# Mutating a nanobody against a DUF5615 family PIN-like protein

The target was a DUF5615 family PIN-like protein from Bacteroidota: MPILFDQNISYRVLNLISTEFPDATHVRLIGLTDFNDYQIFMHARREDFEAIVTLDEDFSLLQLEHKAPPKIIWLRTGNCSTAILAQILLDNADLIRQFLNDETFDCLEIFK

The starting nanobody, numbered sequentially rather than by an antibody scheme: QVQLVESGGGVVQAGGSLRLSCAASGSTFRIYDGAWYRQAPGNVRRLVAAIRNDGSNTNYEDSVRGRFTISRDNAENTVSLQMNSLKPEDTAIYYCNVLMSSNSSRRAIASWGQGTQVTVSS

The predicted pose of the binder on its target:
Amino acid sequence: MPILFDQNISYRVLNLISTEFPDATHVRLIGLTDFNDYQIFMHARREDFEAIVTLDEDFSLLQLEHKAPPKIIWLRTGNCSTAILAQILLDNADLIRQFLNDETFDCLEIFK
Amino acid sequence: QVQLVESGGGVVQAGGSLRLSCAASGSTFRIYDGAWYRQAPGNVRRLVAAIRNDGSNTNYEDSVRGRFTISRDNAENTVSLQMNSLKPEDTAIYYCNVLMSSNSSRRAIASWGQGTQVTVSS
Repeated sequence: MPILFDQNISYRVLNLISTEFPDATHVRLIGLTDFNDYQIFMHARREDFEAIVTLDEDFSLLQLEHKAPPKIIWLRTGNCSTAILAQILLDNADLIRQFLNDETFDCLEIFK
Repeated sequence: QVQLVESGGGVVQAGGSLRLSCAASGSTFRIYDGAWYRQAPGNVRRLVAAIRNDGSNTNYEDSVRGRFTISRDNAENTVSLQMNSLKPEDTAIYYCNVLMSSNSSRRAIASWGQGTQVTVSS
């Protein structure tokens, strides 16, 4: 299953990262914009999403309480453009794929 | 923010050797997987070598195979790149890229070094 981008990241990131993440999707594209973080987390689990990508801590706290799946990719980048976020994801694509396939870790933090 | 200290770059004559080192310092985070990338002027950053924690083999770009060796030292929390038989086309900024973990946590951190220049003169 793909990775799911949270509302706080522009869905426009998807086109910029498609070479490395062609099946990624976004809460806006699958009708989850009215869902709170708990509802998004549990939906991702039910639909077998590998991970949620987010800018804030909230999903990591939900994961501590409810366990993986899904995994969390937490972009700790601060305020930056969609183009910069996309480049950060592309630069770390190999590590992200390894993280998704590794049973050791449930949360990946990525810094700018 | 985890701090990576890169060292070992510089200017060397063709045929010479350099050893790059990347150390994680100032934290309890340990290097889990490591890699070296390089970026020549006007080019995209490309993988040079990678080393995995899980016993998987090392991986090398074809142009450096047999000349470069990636290694790790868990006691020193470092990843190193030994570069032998250097050529002018090896000239680039070299970047360390690591996946790090904290003890007893199921949390990992991806981090990049600031880059170190390697210049190989004829």

All structures and binding outcomes described here were computed, not measured.

## Step 1. Aromatic rings in CDR3

The nanobody mutations L99->F, S101->Y and A110->Y were expected to reduce affinity sharply. F99 settled against target L95 and F105, Y101 kept serine's contact with F105, and Y110 reached target N92 and L95. Binder Y32 lost its packing on target F105, but the contacts otherwise left the drop unexplained.

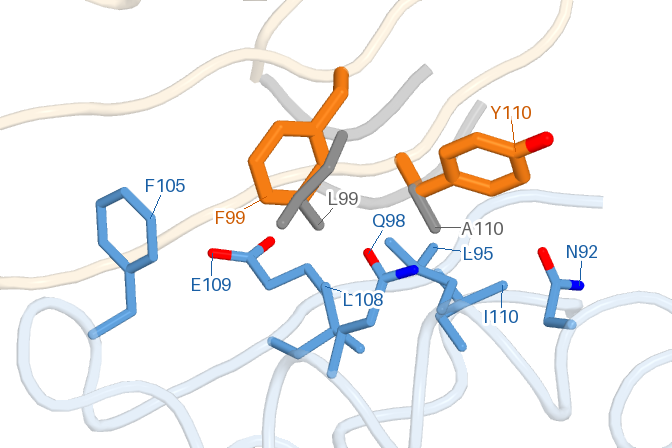
A110->Y and L99->F near target N92, L95 and F105, with old side chains gray, new ones orange and target residues blue. In every panel, a dashed line is a polar contact in that particular model; a bond that most other predictions lack is treated as absent in the text.

## Step 2. CDR1 and CDR3

With D33->L and S101->H, predicted affinity held about level, and the starting design remained the incumbent. L33 swapped a hydrogen bond to target Q98 for packing against it, while H101 still touched target F105. That hydrogen bond therefore looked dispensable.

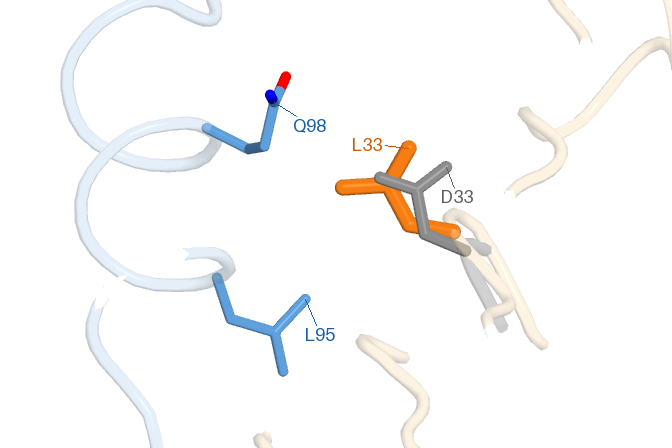
D33->L beside target L95 and Q98.

## Step 3. Rearranging arginines

L99->R, R106->L and R107->Y were predicted to destabilize the complex severely, and no reliable binding mode emerged. In the incumbent, R106 formed a salt bridge with target D106 and hydrogen-bonded to the backbone of E103 and T104, while R107 paired with target E109. Neither replacement could supply that positive charge.

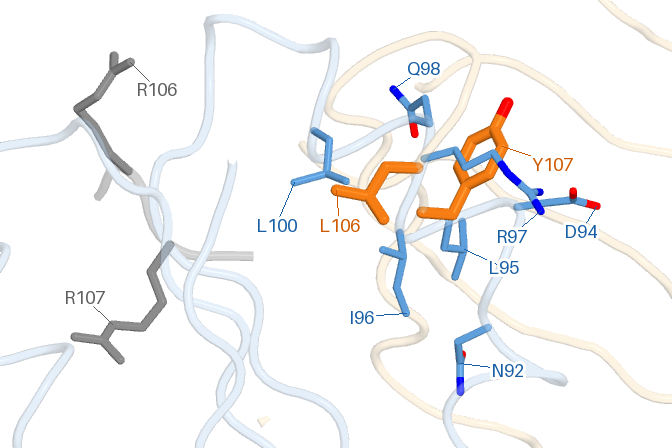
R106->L and R107->Y laid onto the earlier design's pose, near target D94, L95 and Q98.

## Step 4. The start of CDR3

N97->D with L99->F lowered predicted affinity. F99 nestled among target L95, Q98, F99, F105 and L108, far more closely than leucine had, while D97 only grazed target L95. An unpaired charge near this greasy patch may have been costly, though the ring could equally have been responsible.

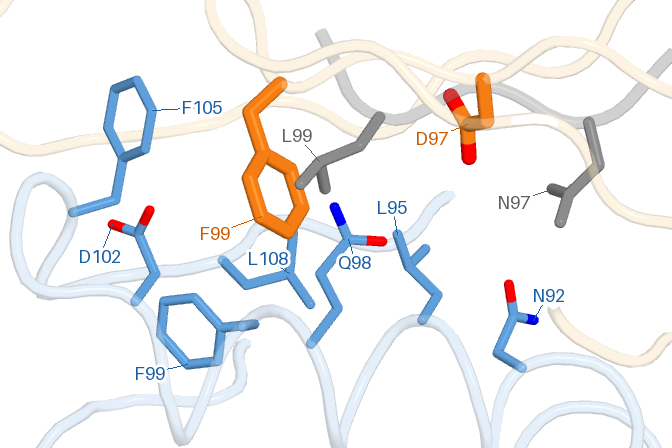
L99->F and N97->D near target L95, F99, F105 and L108.

## Step 5. Branched side chains

Predicted affinity fell steeply with V98->L and R106->I. The nanobody docked differently: I106 lay against target L95 and L108, away from the loop arginine had held, and L98 merely brushed target F105. Losing the polar anchor plausibly allowed the shift.

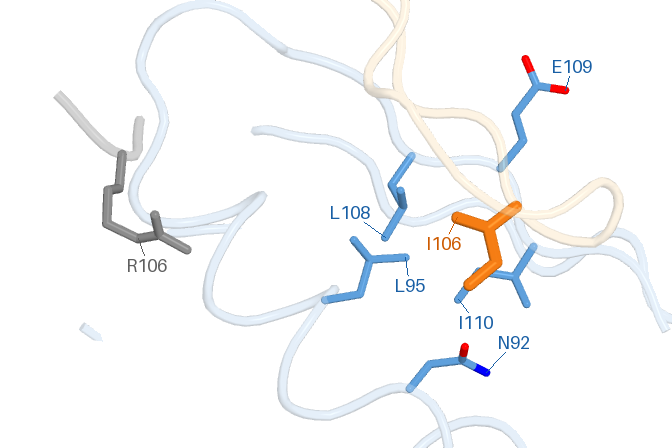
R106->I near target L95 and L108, with the old binder laid onto the new pose.

## Step 6. Aromatics and a glycine

Y32->W, L99->G and R106->Y were expected to reduce affinity greatly, and the nanobody could not be placed with confidence. The mutations removed R106's charge and the Y32 hydroxyl, in a design where both residues had engaged the target loop around T104. Glycine may also have loosened CDR3.

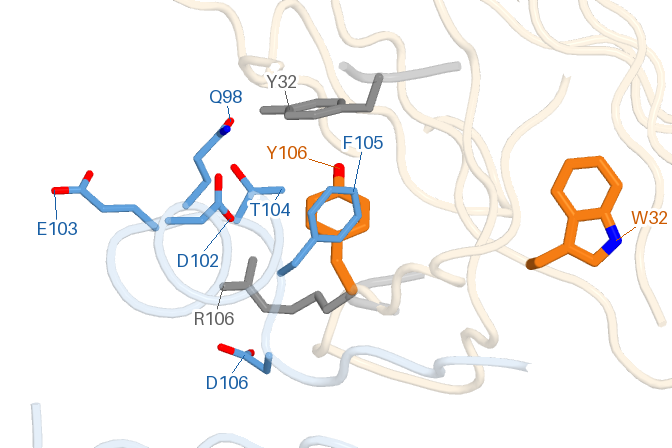
R106->Y and Y32->W by target E103, T104, F105 and D106.

## Step 7. CDR1 and position 106

The combination Y32->I, D33->N and R106->Y was predicted to destabilize the complex. I32 still leaned on target F105 but lost the hydrogen bond to T104, and N33 kept the one to target Q98. Y106 preserved backbone pairing with target D106 and C107 and reached L64, which apparently could not make up for the missing salt bridge.

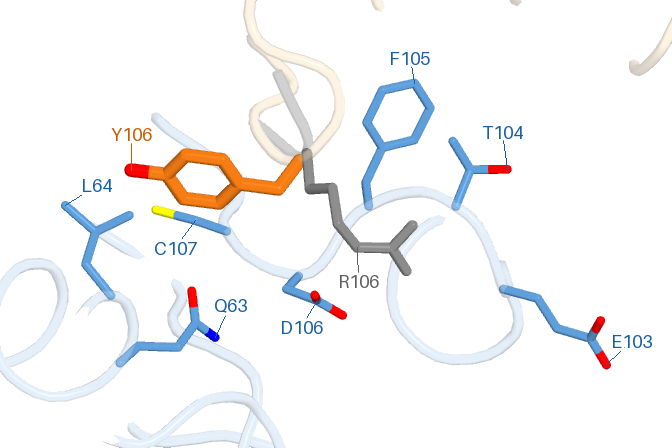
R106->Y near target L64, D106 and C107.

## Step 8. The arginine pair

R106->I and R107->Q sent predicted affinity far down, leaving no dependable pose. Only the arginines had changed, which suggested that at least one of their salt bridges, to target D106 and E109, was important.

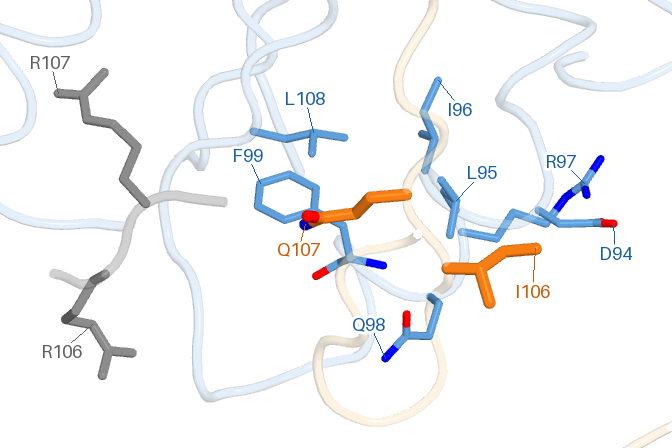
R106->I and R107->Q laid onto the earlier design's pose, near target L95, Q98 and F99.

## Step 9. A charge reversal

For L99->H, R107->E and I109->L, the prediction was a large loss of affinity, with no trustworthy placement. Glutamate at 107 would have faced target E109 in the original arrangement, turning attraction into repulsion, although the other mutations may have contributed.

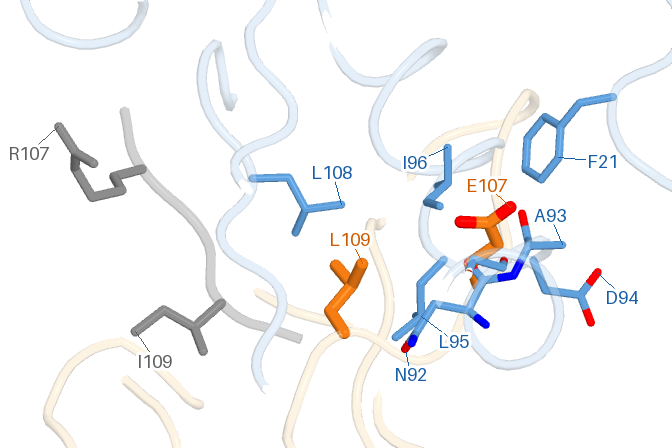
R107->E and I109->L laid onto the earlier design's pose, near target N92, L95 and L108.

## Step 10. Smaller side chains

S101->G, R106->L and I109->V were predicted to destabilize the complex heavily. G101 scarcely reached target F105, L106 only skimmed target T104 through C107, and V109 kept target F111 but lost E109. New contacts from binder framework Y37 to target D94, L95 and Q98 seemingly did not compensate.

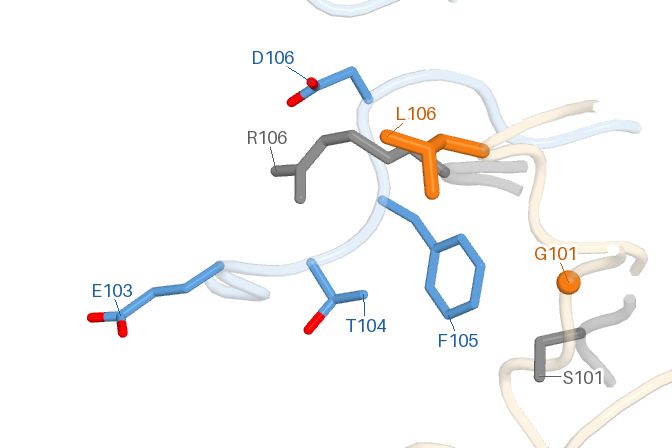
R106->L and S101->G beside target T104, F105 and D106.

## Step 11. Polar replacements

After L99->E and I109->N, predicted affinity dropped sharply and the pose became uncertain. Binder L99 had sat near target L95, F105 and L108, and I109 had rested on target E109 and F111. These largely nonpolar surroundings probably offered little to polar groups giving up their water.

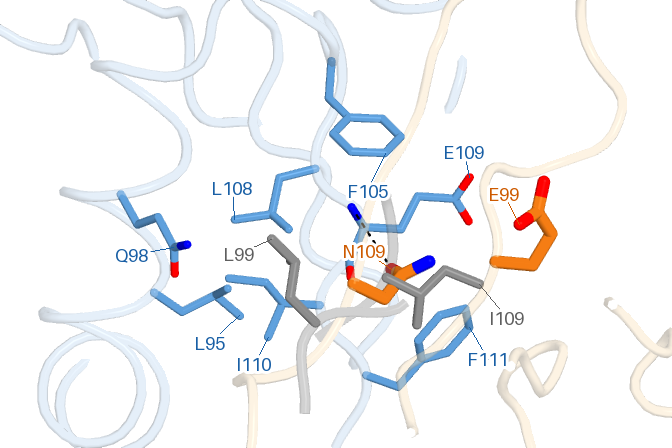
I109->N and L99->E near target L95, F105, E109 and F111.

## Step 12. Two alanines in CDR3

A108->L and A110->L were expected to enhance affinity, and this design became the incumbent. Binder L108 kept alanine's contact with target F105 and its backbone bonds to C107 and E109. Binder L110 added packing on target I110 and extended the backbone pairing to F111, while binder L99 closed on target L95.

The leucines probably covered more nonpolar surface beside the paired strands, though their shares could not be separated. The gain came even as binder W112 lost its hydrogen bond to target N92.

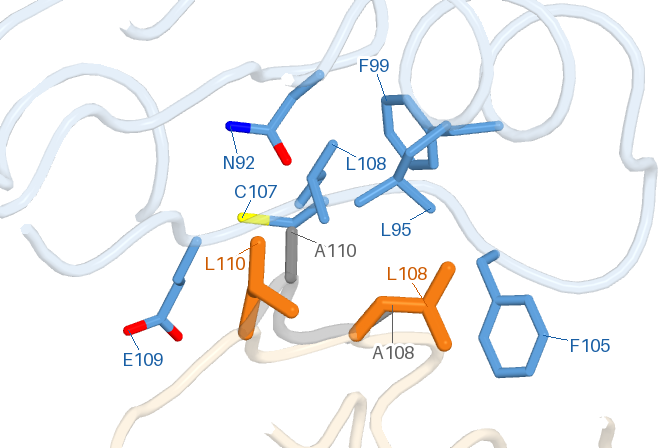
A108->L and A110->L near target L95, F105, C107 and E109.

## Step 13. Along the CDR3 loop

Against the new incumbent, S101->P, N103->D and L108->A were expected to reduce affinity markedly. P101 and A108 kept their predecessors' contacts, while D103 lost a faint touch on target T104 and F105. The contacts explained little; proline may have strained the loop, or aspartate been repelled by this acidic region.

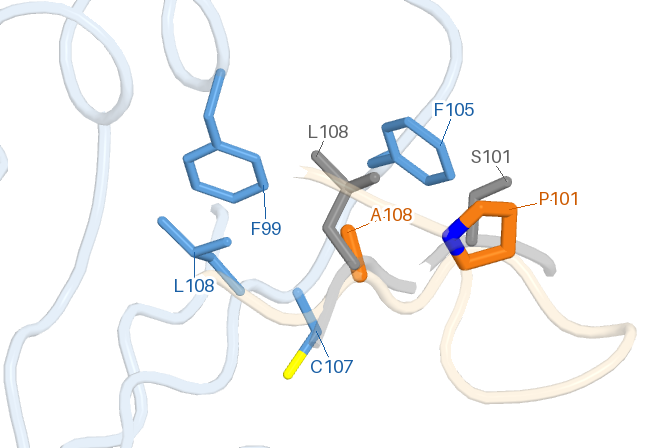
L108->A and S101->P near target F99, F105 and L108.

## Step 14. A pair of tyrosines

R106->Y with L108->Y brought predicted affinity down. Y108 packed on target F99, F105 and L108 and hydrogen-bonded to D102. However, Y106 gave up the salt bridge to target D106 and backbone pairing with C107, which may have outweighed those gains.

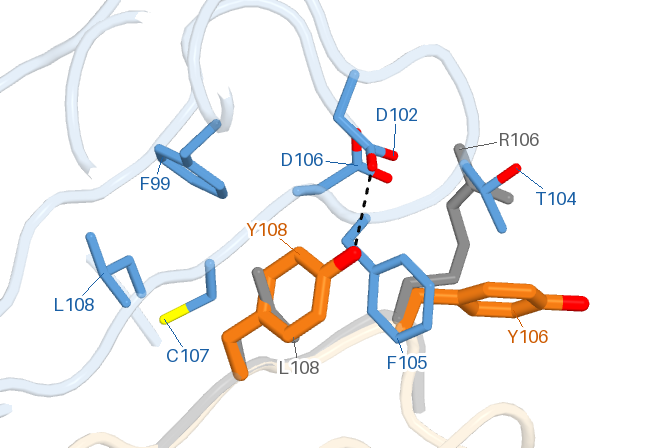
L108->Y and R106->Y near target F99, D102, F105 and D106.

## Step 15. All three CDRs

Y32->V, R52->Y and L99->F were predicted to destabilize the complex substantially. V32 lost hold of target F105, and Y52 lacked even arginine's light touch on target Q98. F99 added contact with target L108, but for the third time a design carrying it fell short.

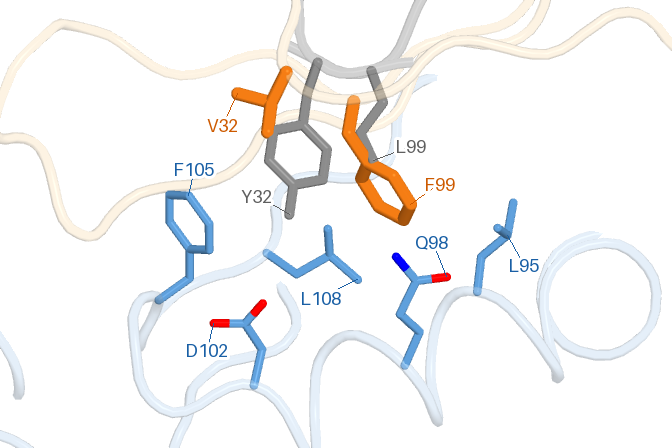
L99->F and Y32->V near target L95, F105 and L108.

## Step 16. CDR1 and position 105

Predicted affinity rose with T28->N, Y32->R and S105->L, and all three joined the incumbent. R32 packed on target F105 as tyrosine had, while positions 28 and 105 made no lasting target contact before or after. Elsewhere, binder L108 gained packing on target F99 and L108, and binder R107 regained it on target E109.

Arginine's charge may have suited the nearby target D102, but no salt bridge appeared, and no single mutation could be credited.

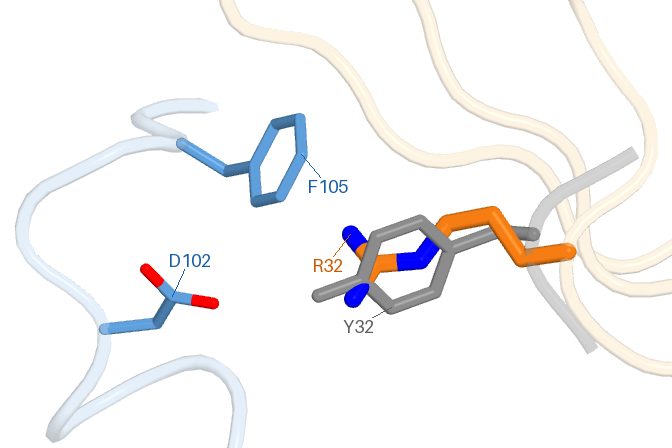
Y32->R beside target D102 and F105.

## Step 17. Positions 32, 101 and 110

R32->P, S101->E and L110->I were expected to reduce affinity steeply. P32 no longer reached target F105, and E101 touched it while bringing negative charge toward an acidic loop. I110 kept leucine's contacts and added target L108, so the first two mutations seemed likelier causes, although binder S111 also lost contact with target F111.

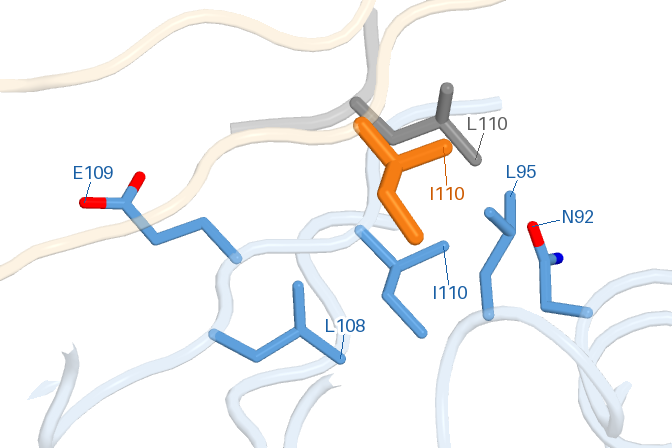
L110->I near target L95, L108 and I110.

## Step 18. The end of CDR3

L110->V and S111->E left predicted affinity essentially unchanged, so the incumbent stayed. V110 lost target L95 but retained packing on I110 and backbone pairing with E109 and F111. E111 rested on target F111 as serine had, suggesting some tolerance here.

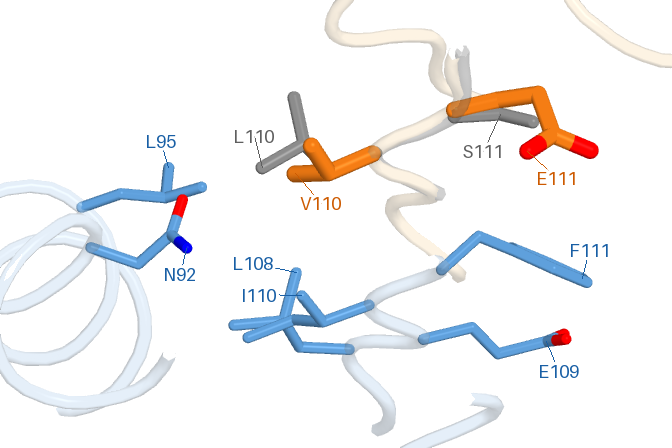
L110->V and S111->E near target L95, I110 and F111.

## What the target wants

The best design came from step 16, carrying T28->N, Y32->R, S105->L, A108->L and A110->L. It had a confidently modelled interface and far higher predicted affinity than the start.

Its sequence: QVQLVESGGGVVQAGGSLRLSCAASGSNFRIRDGAWYRQAPGNVRRLVAAIRNDGSNTNYEDSVRGRFTISRDNAENTVSLQMNSLKPEDTAIYYCNVLMSSNSLRRLILSWGQGTQVTVSS

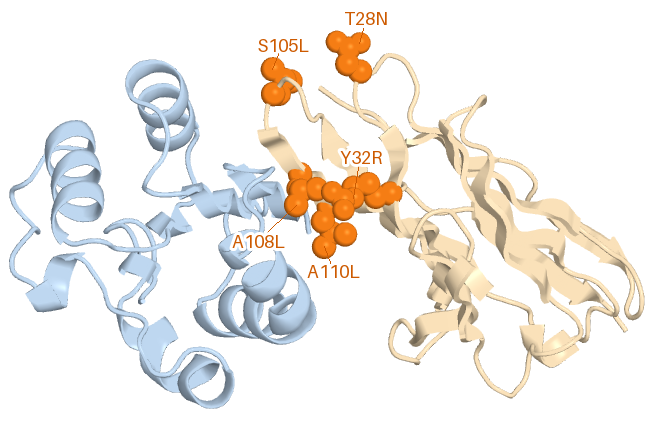
The final complex, with the target pale blue, the binder pale orange and side chains that differ from the start as orange spheres.

The predictions favored a CDR3 that paired its backbone with the target from D106 to F111, using binder positions 106, 108 and 110. They favored arginines at binder 106 and 107, opposite target D106 and E109. Every design replacing either lost predicted affinity, although neither was mutated alone.

Beside that pairing, the models preferred medium-sized nonpolar side chains: binder L108 against target F99, F105 and L108, binder I109 against target F111, and leucine or perhaps valine at binder 110 against target I110. Leucine at binder 99 suited target L95, and position 32 did best with arginine or tyrosine reaching target F105.

The predictions argued against acidic residues facing the target's acidic stretches, polar groups on its nonpolar patch, and prolines at binder 32 or 101, though all were tested in combinations. Larger rings at binder 99, 108 or 110 added contacts, yet no design carrying one gained predicted affinity.